Side-chain replacements in an antibody Fv modelled against an EFTu/EF1A C-terminal domain protein

The target was a translation elongation factor EFTu/EF1A C-terminal domain-containing protein from a Flavobacteriales bacterium.

Target sequence: MSTSSEIFAQIAFLSTKNGGRSVPFGQGFSPKLVFDSSPCEYFTIFNLSDSDTLFPGDQIKLQLQIKGNPGIHLHKGASFILLEGQRTIGSGTIMDILSEQ

Starting Fv, with VH and VL each numbered sequentially: VH: DVQLQESGPSLVKPSQTLSLTCSVTGDSITSLENSWIRKFPGNRLEYMGYVFYDDSTGYNPSLKSRISITRDTSKNQYYLDLNSVTTEDTATYYCANDLGEYWGQGTLVTVSA VL: DIVLTQSPATLSVTPGNSVSLSCRASQSLNIILHWYQQKSHESPRLLIKFAKQSASGIPSRFSGSGSGTDFTLSINSVETEDFGMYFCQQDKLNRITFGGGTKLEIK

Computed backbone of the complex, before any changes:
Amino acid sequence: MSTSSEIFAQIAFLSTKNGGRSVPFGQGFSPKLVFDSSPCEYFTIFNLSDSDTLFPGDQIKLQLQIKGNPGIHLHKGASFILLEGQRTIGSGTIMDILSEQ
Amino acid sequence: DVQLQESGPSLVKPSQTLSLTCSVTGDSITSLENSWIRKFPGNRLEYMGYVFYDDSTGYNPSLKSRISITRDTSKNQYYLDLNSVTTEDTATYYCANDLGEYWGQGTLVTVSA
Amino acid sequence: DIVLTQSPATLSVTPGNSVSLSCRASQSLNIILHWYQQKSHESPRLLIKFAKQSASGIPSRFSGSGSGTDFTLSINSVETEDFGMYFCQQDKLNRITFGGGTKLEIK
């Protein structure tokens, strides 16, 4: 019995020089998300088609799914970081919430 | 309620810079970005770009060599600068917040010699 | 650029009847598609965001559907204040574009 939320967010991916990924990423990209207001990690699914490619250093608006129930941490204006393993690969701000239970 | 109001010249000569101001009043606590949209004669809309609350920007690629969007949070104002205008830049210019939850009334700018 | 094709260009309707307006995208948008209304001499007004989600204060007779490349704005029982232009807009990966619009007019 899992819950999930769809969000639209502005995301800044760290450049490779600043410690981000060294390669592009696309469909199937599933980083962990951590809100600035909580230590909990959430699995994500980025809504990318097979023709979409993201690059280290990009600043871009994206739709993504957050798995689980963040509760009060899920709101417009909430800030978060993105992790791949223990490496921070980006940060973002929620612009809107598309689905919520 | 949030209110947005565009201001600036209604007539600009070719090759000059078009500069517009968007003034925001009311409760803007949840607004994250300001964007500019223009409507050409013939009802075609074009998204021009945005500035986010952290001063990051995103511009329409067709304009990115000519456009600058900035803000002054102490005045609750956002600015559009469009360089090297031609008569093809004649349009009604709008500012909007976020996903267009609120729009300004629009200002017609004519580019003519 | 992602092209949004709206059809029909003009739609004539008698008040009280229902209509559907089409927006077709040249690439999949998933659900990142928004609908705006613009009446003569007014600013655009957000009707529907993310394909199906009604904006604040929008009458329930407006609804959106679709995903991917095919999207529909439905207006049940058109009222006289509904006449005007309707635009779709997409925001996939900061490649923001508008459709050419559909003019809704009285039959």
């Amino acid at each position: 019995m899992s819950t999930s939320s769809e969000i639209f967010a502005q995301i800044a991916f760290l450049s490779t020089k600043n410690g981000g990924r060294s390669v592009p990423f696309g469909q199937g990209f599933s980083p962990k998300l951590v809100f600035d207001s909580s230590p909990c990690e959430y699995f994500t699914i980025f809504n990318l088609s097979d023709s979409d490619t993201l690059f280290p250093g990009d600043q871009i608006k994206l739709q993504l799914q957050i798995k689980g129930n963040p509760g009060i941490h899920l709101h417009k204006g909430a800030s978060f970081i993105l992790l791949e393993g223990q490496r921070t690969i980006g940060s973002g701000t929620i612009m809107d919430i598309l689905s919520e239970q | 309620d949030v209110q947005l109001q565009e201001s600036g010249p209604s007539l600009v000569k070719p090759s000059q810079t078009l500069s517009l101001t968007c003034s925001v009043t009311g409760d803007s606590i949840t607004s994250l970005e300001n964007s500019w949209i223009r409507k050409f004669p013939g009802n075609r809309l074009e998204y021009m770009g945005y500035v986010f609350y952290d001063d990051s920007t995103g511009y329409n690629p067709s304009l990115k060599s000519r456009i600058s969007i900035t803000r002054d949070t102490s005045k609750n104002q956002y600015y559009l600068d469009l360089n090297s205008v031609t008569t093809e830049d004649t349009a009604t210019y709008y500012c909007a917040n976020d996903l267009g939850e609120y729009w300004g009334q629009g200002t017609l700018v004519t580019v003519s010699a | 650029d992602i092209v949004l094709t709206q059809s029909p260009a003009t739609l004539s309707v008698t008040p009280g009847n229902s209509v559907s307006l089409s927006c077709r995208a040249s690439q999949s948008l998933n659900i990142i598609l928004h609908w705006y209304q613009q009446k003569s001499h007014e600013s655009p007004r957000l009707l529907i965001k993310f394909a199906k989600q009604s904006a604040s204060g929008i009458p329930s007779r407006f609804s959106g559907s679709g995903s991917g490349t095919d999207f529909t704005l439905s207006i049940n029982s058109v009222e006289t204040e509904d006449f005007g232009m309707y635009f779709c807009q997409q925001d996939k990966l900061n490649r923001i574009t508008f459709g050419g619009g559909t003019k809704l007019e009285i039959k």

All structures and binding outcomes were computed predictions, and none came from experiment.

The first design combined VH glutamate 33 to valine with VL leucine 93 to glycine, and predicted binding was greatly reduced. VH Glu33 had formed a salt bridge with target Lys61 and packed against Met95, while VL Leu93 had rested on target Asp52, Ile60 and Leu62. No reliable complex emerged. Loss of the charge, the hydrophobic side chain or both may have been responsible.

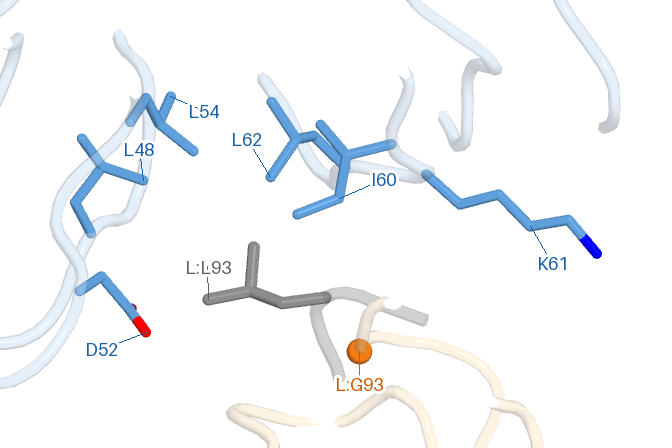
VL leucine 93 to glycine near target Asp52, Ile60 and Leu62, with the old side chain gray, the new one orange and target residues blue. These views use one predicted model apiece and draw its polar contacts as dashes; the text follows the consensus of the predictions, so the two can differ.

Replacing VH leucine 32 with methionine caused a large decrease in predicted affinity. This CDR-H1 leucine had packed against target Lys76, Gly77 and Met95, and the variant could not be placed with confidence. Since methionine is also hydrophobic, the site probably depended on leucine's particular shape.

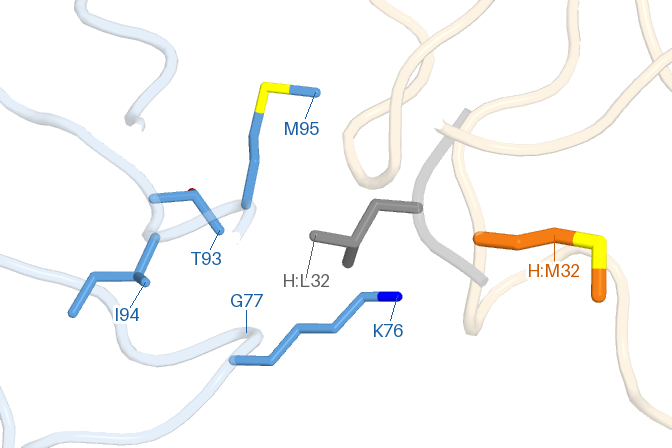
VH leucine 32 to methionine, with target Lys76, Gly77 and Met95.

With VL isoleucine 96 changed to alanine, predicted binding was essentially unchanged. The CDR-L3 isoleucine had only grazed target Lys61, and alanine made no lasting contact. VL Asn94 gained a hydrogen bond to the backbone of target Gln59, while VL Asp91 lost its packing on Phe8. The starting design remained the incumbent, the best so far.

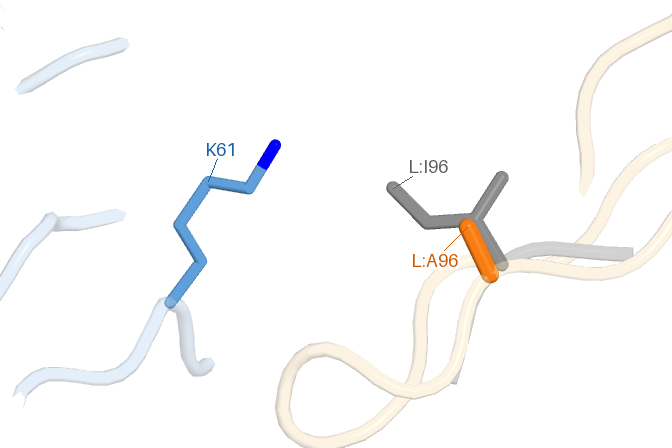
VL isoleucine 96 to alanine beside target Lys61.

Changing VL isoleucine 31 to glutamine improved predicted binding. In CDR-L1, isoleucine had packed on target Gln63 and Leu98. Glutamine kept the Leu98 contact and hydrogen-bonded to Gln63 through both backbone and side chain, suggesting that an amide suited this partly polar surface. VL Gln53 also gained packing on target Leu98 and Ser99, and VL Asn30 exchanged its earlier contacts with target Asn47 for a bond to that residue's backbone. This design became the incumbent.

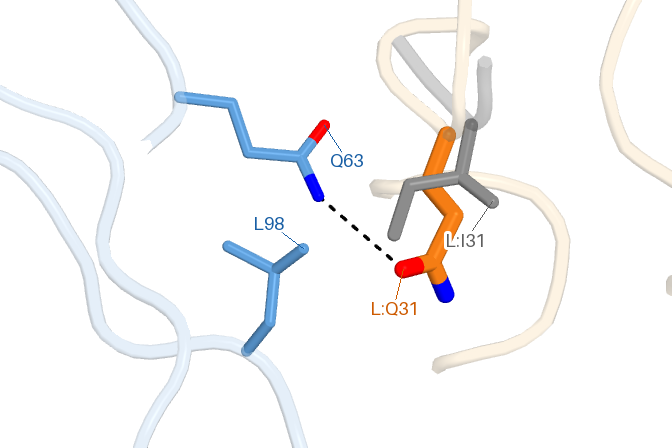
VL isoleucine 31 to glutamine, with target Gln63 and Leu98.

The next design joined VH tyrosine 50 to leucine, VL aspartate 91 to serine and VL leucine 93 to phenylalanine, with no appreciable predicted effect. VH Leu50 gave up the tyrosine's hydrogen bond and packing with target Gln10 and hardly reached Lys61. VL Ser91, like the aspartate, only brushed target Phe8 and Lys61. VL Phe93 extended the leucine's packing to target Leu54 and formed a backbone hydrogen bond with Lys61, although VH Ser56 and VL Asn94 lost their bonds to the target. Gains and losses may have cancelled, and the design was not kept.

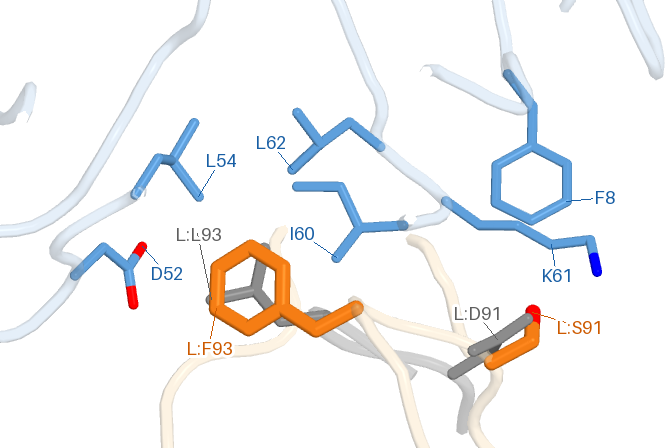
VL leucine 93 to phenylalanine and aspartate 91 to serine, with target Phe8, Leu54, Ile60 and Lys61.

A design carrying VH tyrosine 50 to leucine, VH aspartate 98 to glutamate and VL aspartate 91 to isoleucine was predicted to bind much more weakly. VH Asp98 in CDR-H3 had formed a salt bridge with target Lys76, but no dependable pose showed whether glutamate preserved it. VH Leu50 had just been tolerated in another combination, which pointed to the other replacements or to their joint effect.

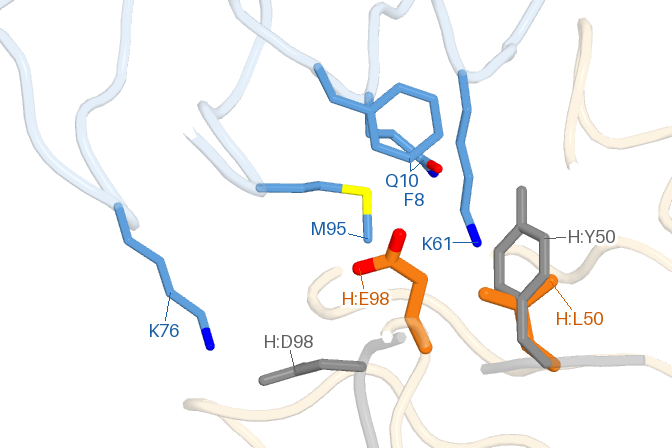
VH tyrosine 50 to leucine and aspartate 98 to glutamate, laid onto the earlier pose near target Gln10, Lys61 and Lys76.

When VH leucine 32 to phenylalanine, VH tyrosine 50 to arginine and VL phenylalanine 50 to isoleucine were combined, predicted affinity decreased sharply. VL Phe50 in CDR-L2 had lain against target Phe8, Asp96 and Leu98. The variant's orientation was uncertain, leaving several possible causes: loss of that ring, extra bulk at VH 32, or a positive charge near target Lys61.

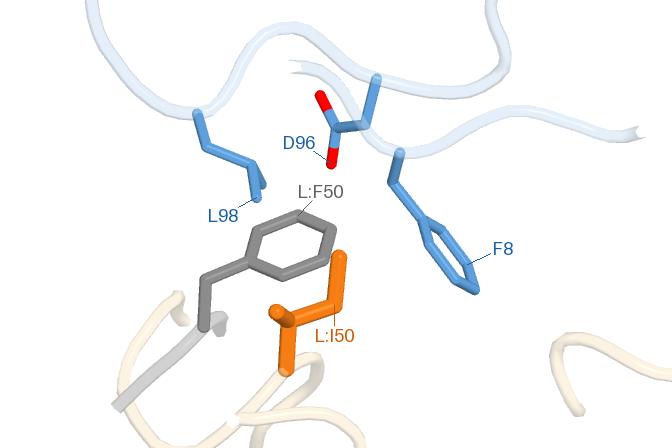
VL phenylalanine 50 to isoleucine, with target Phe8, Asp96 and Leu98.

The predicted effect of VH glutamate 33 to proline, VH glutamate 101 to glycine and VL asparagine 94 to aspartate was strongly negative. VH Glu101 had been marginal to target Lys76, whereas VL Asn94 had packed on target Ile60 and bonded to the Lys61 backbone. No convincing complex formed. Proline removed the charge that paired with Lys61, and aspartate lacks the amide hydrogen-bond donor, but these effects could not be separated.

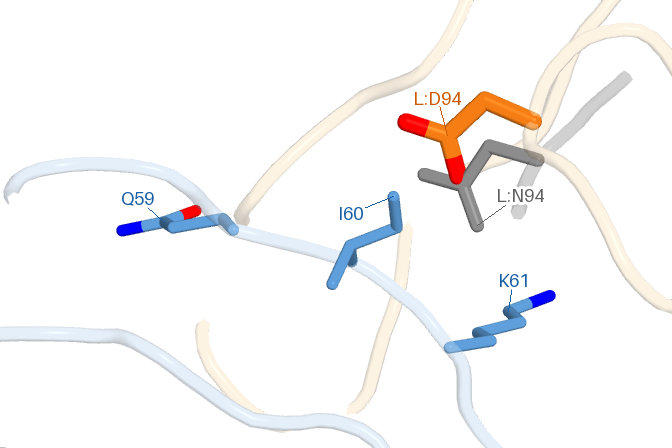
VL asparagine 94 to aspartate, laid onto the earlier pose beside target Gln59, Ile60 and Lys61.

Changing VL lysine 92 to tyrosine left predicted binding about the same. The CDR-L3 salt bridge with target Asp52 gave way to a hydrogen bond and packing with the same residue, apparently an even exchange. VL Gln53 lost its packing on target Leu98, and the incumbent stood.

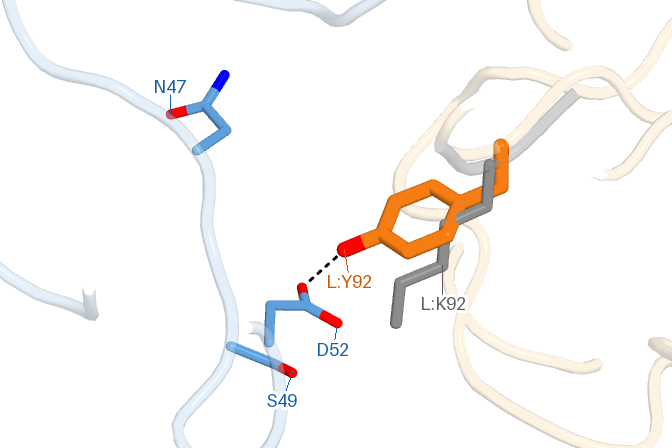
VL lysine 92 to tyrosine, with target Asn47, Ser49 and Asp52.

Pairing VH glutamate 33 to aspartate with VL leucine 93 to isoleucine reduced predicted binding. The shorter VH Asp33 still packed on target Met95 but lost the salt bridge to Lys61, which paired with VL Asp91 instead. VL Ile93 kept target Asp52 and gained Leu54 and a backbone bond to Lys61, but left Ile60 and Leu62. VH Leu99 also gained packing on Met95. Side-chain reach may have mattered at either replaced position.

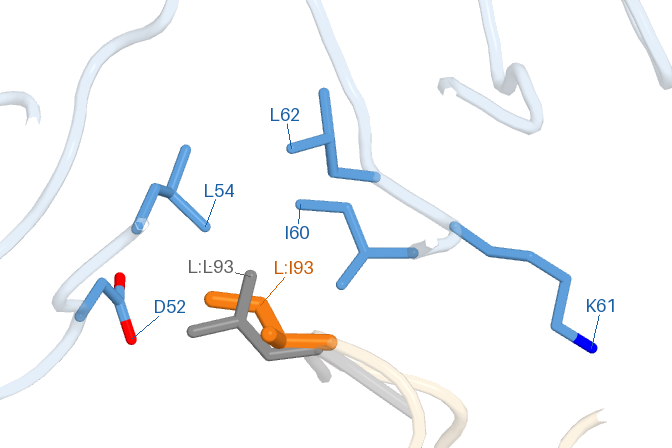
VL leucine 93 to isoleucine, with target Asp52, Leu54, Ile60 and Leu62.

For VH phenylalanine 52 to tyrosine together with VL phenylalanine 50 to methionine, predicted affinity fell steeply. VH Phe52 in CDR-H2 had packed on target Gln10, Thr93 and Met95. Without a trustworthy pose, it was unclear whether the added hydroxyl or the loss of the VL ring beside target Phe8 mattered more.

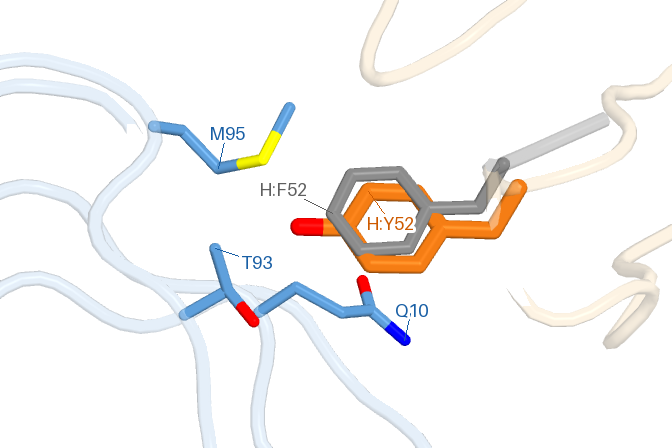
VH phenylalanine 52 to tyrosine, with target Gln10, Thr93 and Met95.

With VH leucine 32 to isoleucine and VL phenylalanine 50 to arginine, the Fv was predicted to bind far more weakly. No well-defined binding mode was found. Isoleucine moved the side-chain branch point near target Gly77 and Met95, while arginine put a charge by Phe8 and Leu98, and either could have disturbed packing.

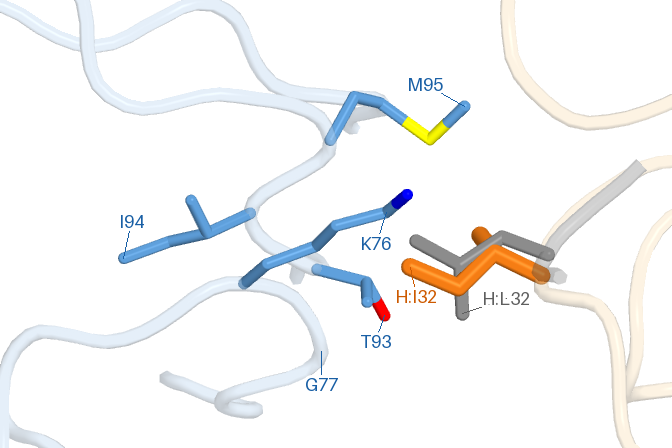
VH leucine 32 to isoleucine, with target Lys76, Gly77 and Met95.

Combining VH serine 56 to glutamate with VL leucine 93 to phenylalanine had a negative predicted effect. VH Glu56 packed on target Gln59 in place of the serine's hydrogen bond to Gln10. VH Tyr50 lost its packing on target Lys61, while VL Asn94 gained contact there. VL Phe93 retained the leucine's partners and added target Leu48 and Leu54, so broader hydrophobic contact did not ensure a better prediction.

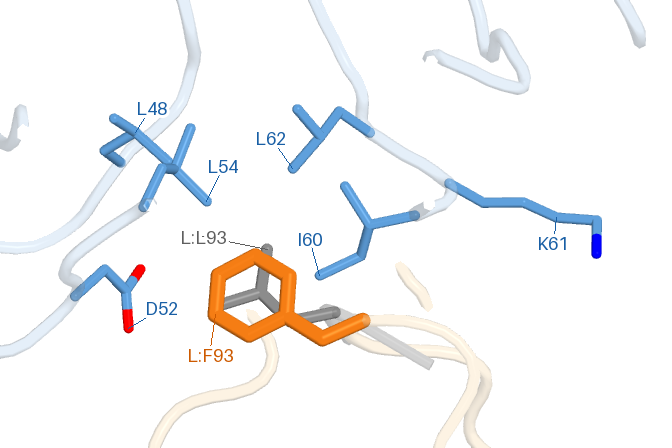
VL leucine 93 to phenylalanine, with target Leu48, Leu54, Ile60 and Leu62.

Predicted binding was unchanged when VL leucine 29 became valine. Neither CDR-L1 residue engaged the target consistently. VL Asp91 gained a salt bridge with target Lys61 and VL Gln31 lost its side-chain bond to Gln63. The replacement was not retained.

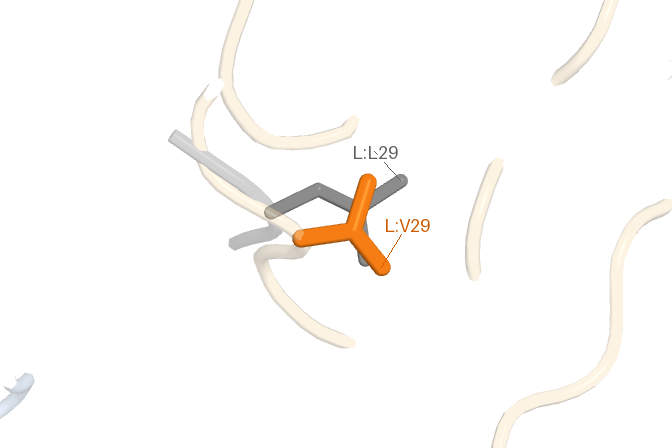
VL leucine 29 to valine, with no target residue close enough to draw.

The design with VH tyrosine 53 to isoleucine and VH glycine 58 to histidine was predicted to bind more tightly. VH Tyr53 had hydrogen-bonded to and packed on target Thr93, yet neither new CDR-H2 residue held a steady contact. VL Asn30 lost its bond to target Asn47, and VL Asp91 gained the Lys61 salt bridge, which had also appeared in designs that did not improve. The contacts therefore did not explain the gain. Both replacements entered the incumbent.

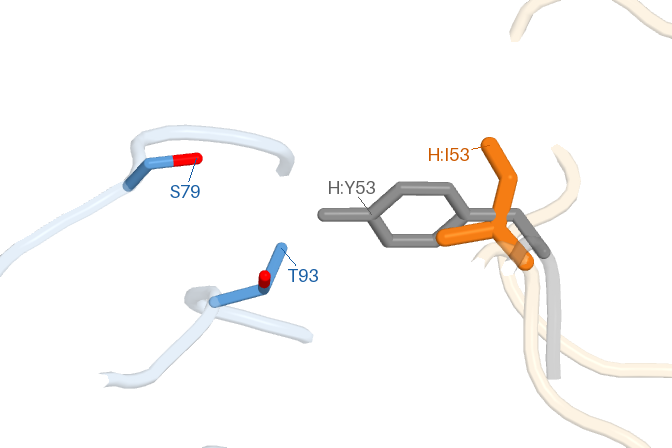
VH tyrosine 53 to isoleucine near target Ser79 and Thr93.

Adding VH aspartate 98 to glutamate, VH glycine 100 to methionine and VL lysine 92 to tyrosine increased predicted affinity. VH Glu98 preserved the salt bridge with target Lys76, and VL Tyr92 again traded a salt bridge for hydrogen bonding and packing with Asp52. VH Met100 made no persistent contact, but neighbouring Leu99 now packed on target Lys61 and Met95. VH Thr30 and Ser56 lost their bonds to target Lys76 and Gln10, respectively. Because VL Tyr92 alone had been neutral, an adjustment of CDR-H3 was a plausible but unproven cause. All three replacements were carried forward.

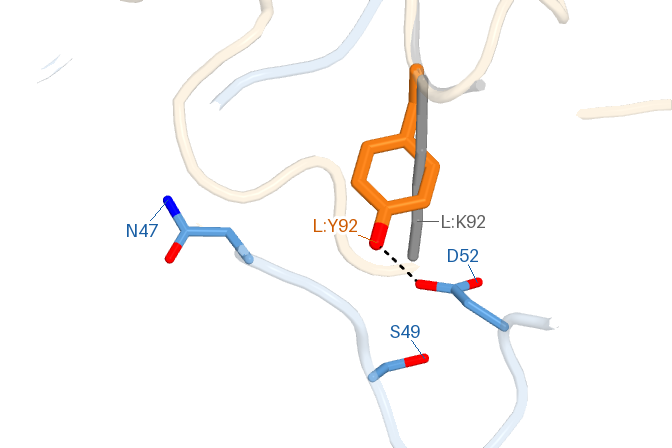
VL lysine 92 to tyrosine, shown with target Asn47, Ser49 and Asp52.

On this incumbent, VL leucine 29 to valine again left predicted affinity much as it was. The position still had no stable contact with the target, and leucine was kept.

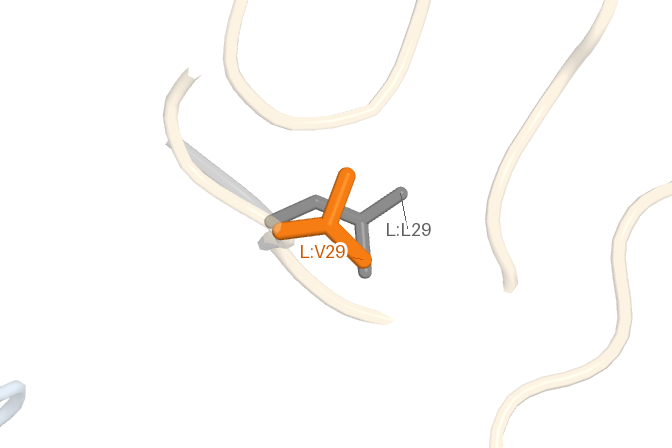
VL leucine 29 to valine, with no target residue in drawing range.

The best design thus carried VH Ile53, His58, Glu98 and Met100 with VL Gln31 and Tyr92. Its interface was modelled with confidence, and its predicted binding was greatly improved over the start.

Final Fv: VH: DVQLQESGPSLVKPSQTLSLTCSVTGDSITSLENSWIRKFPGNRLEYMGYVFIDDSTHYNPSLKSRISITRDTSKNQYYLDLNSVTTEDTATYYCANELMEYWGQGTLVTVSA VL: DIVLTQSPATLSVTPGNSVSLSCRASQSLNQILHWYQQKSHESPRLLIKFAKQSASGIPSRFSGSGSGTDFTLSINSVETEDFGMYFCQQDYLNRITFGGGTKLEIK

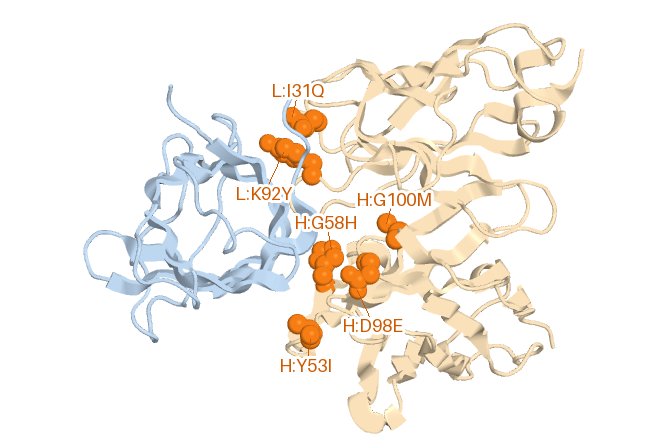
The final complex, with the target pale blue, the Fv pale orange and side chains that differ from the start as orange spheres.

Overall, the predictions favored well-fitted hydrophobic side chains over the target's strands: VH Leu32 against Gly77 and Met95, VH Phe52 against Thr93 and Met95, VH Leu99 against Phe8 and Met95, VL Phe50 against Phe8 and Leu98, and VL Leu93 against Ile60 and Leu62. They also favored complementary charges, with VH Glu33 and VL Asp91 at target Lys61, VH Glu98 at Lys76, and VL Lys49 at Asp96. VH Tyr50 and VL Asn94 supplied hydrogen bonds to target Gln10 and the Lys61 backbone, and Asp52 accepted either lysine or tyrosine at VL 92. Glutamine was preferred to isoleucine at VL 31, although only its packing on target Leu98 persisted in the final model.

The predictions argued against replacing VH Leu32, even conservatively. They also disfavored shortening or neutralizing VH Glu33 and removing the ring of VL Phe50, though those changes were tested only in combinations. Trimming the peripheral VL 29 and VL 96 side chains offered no predicted benefit.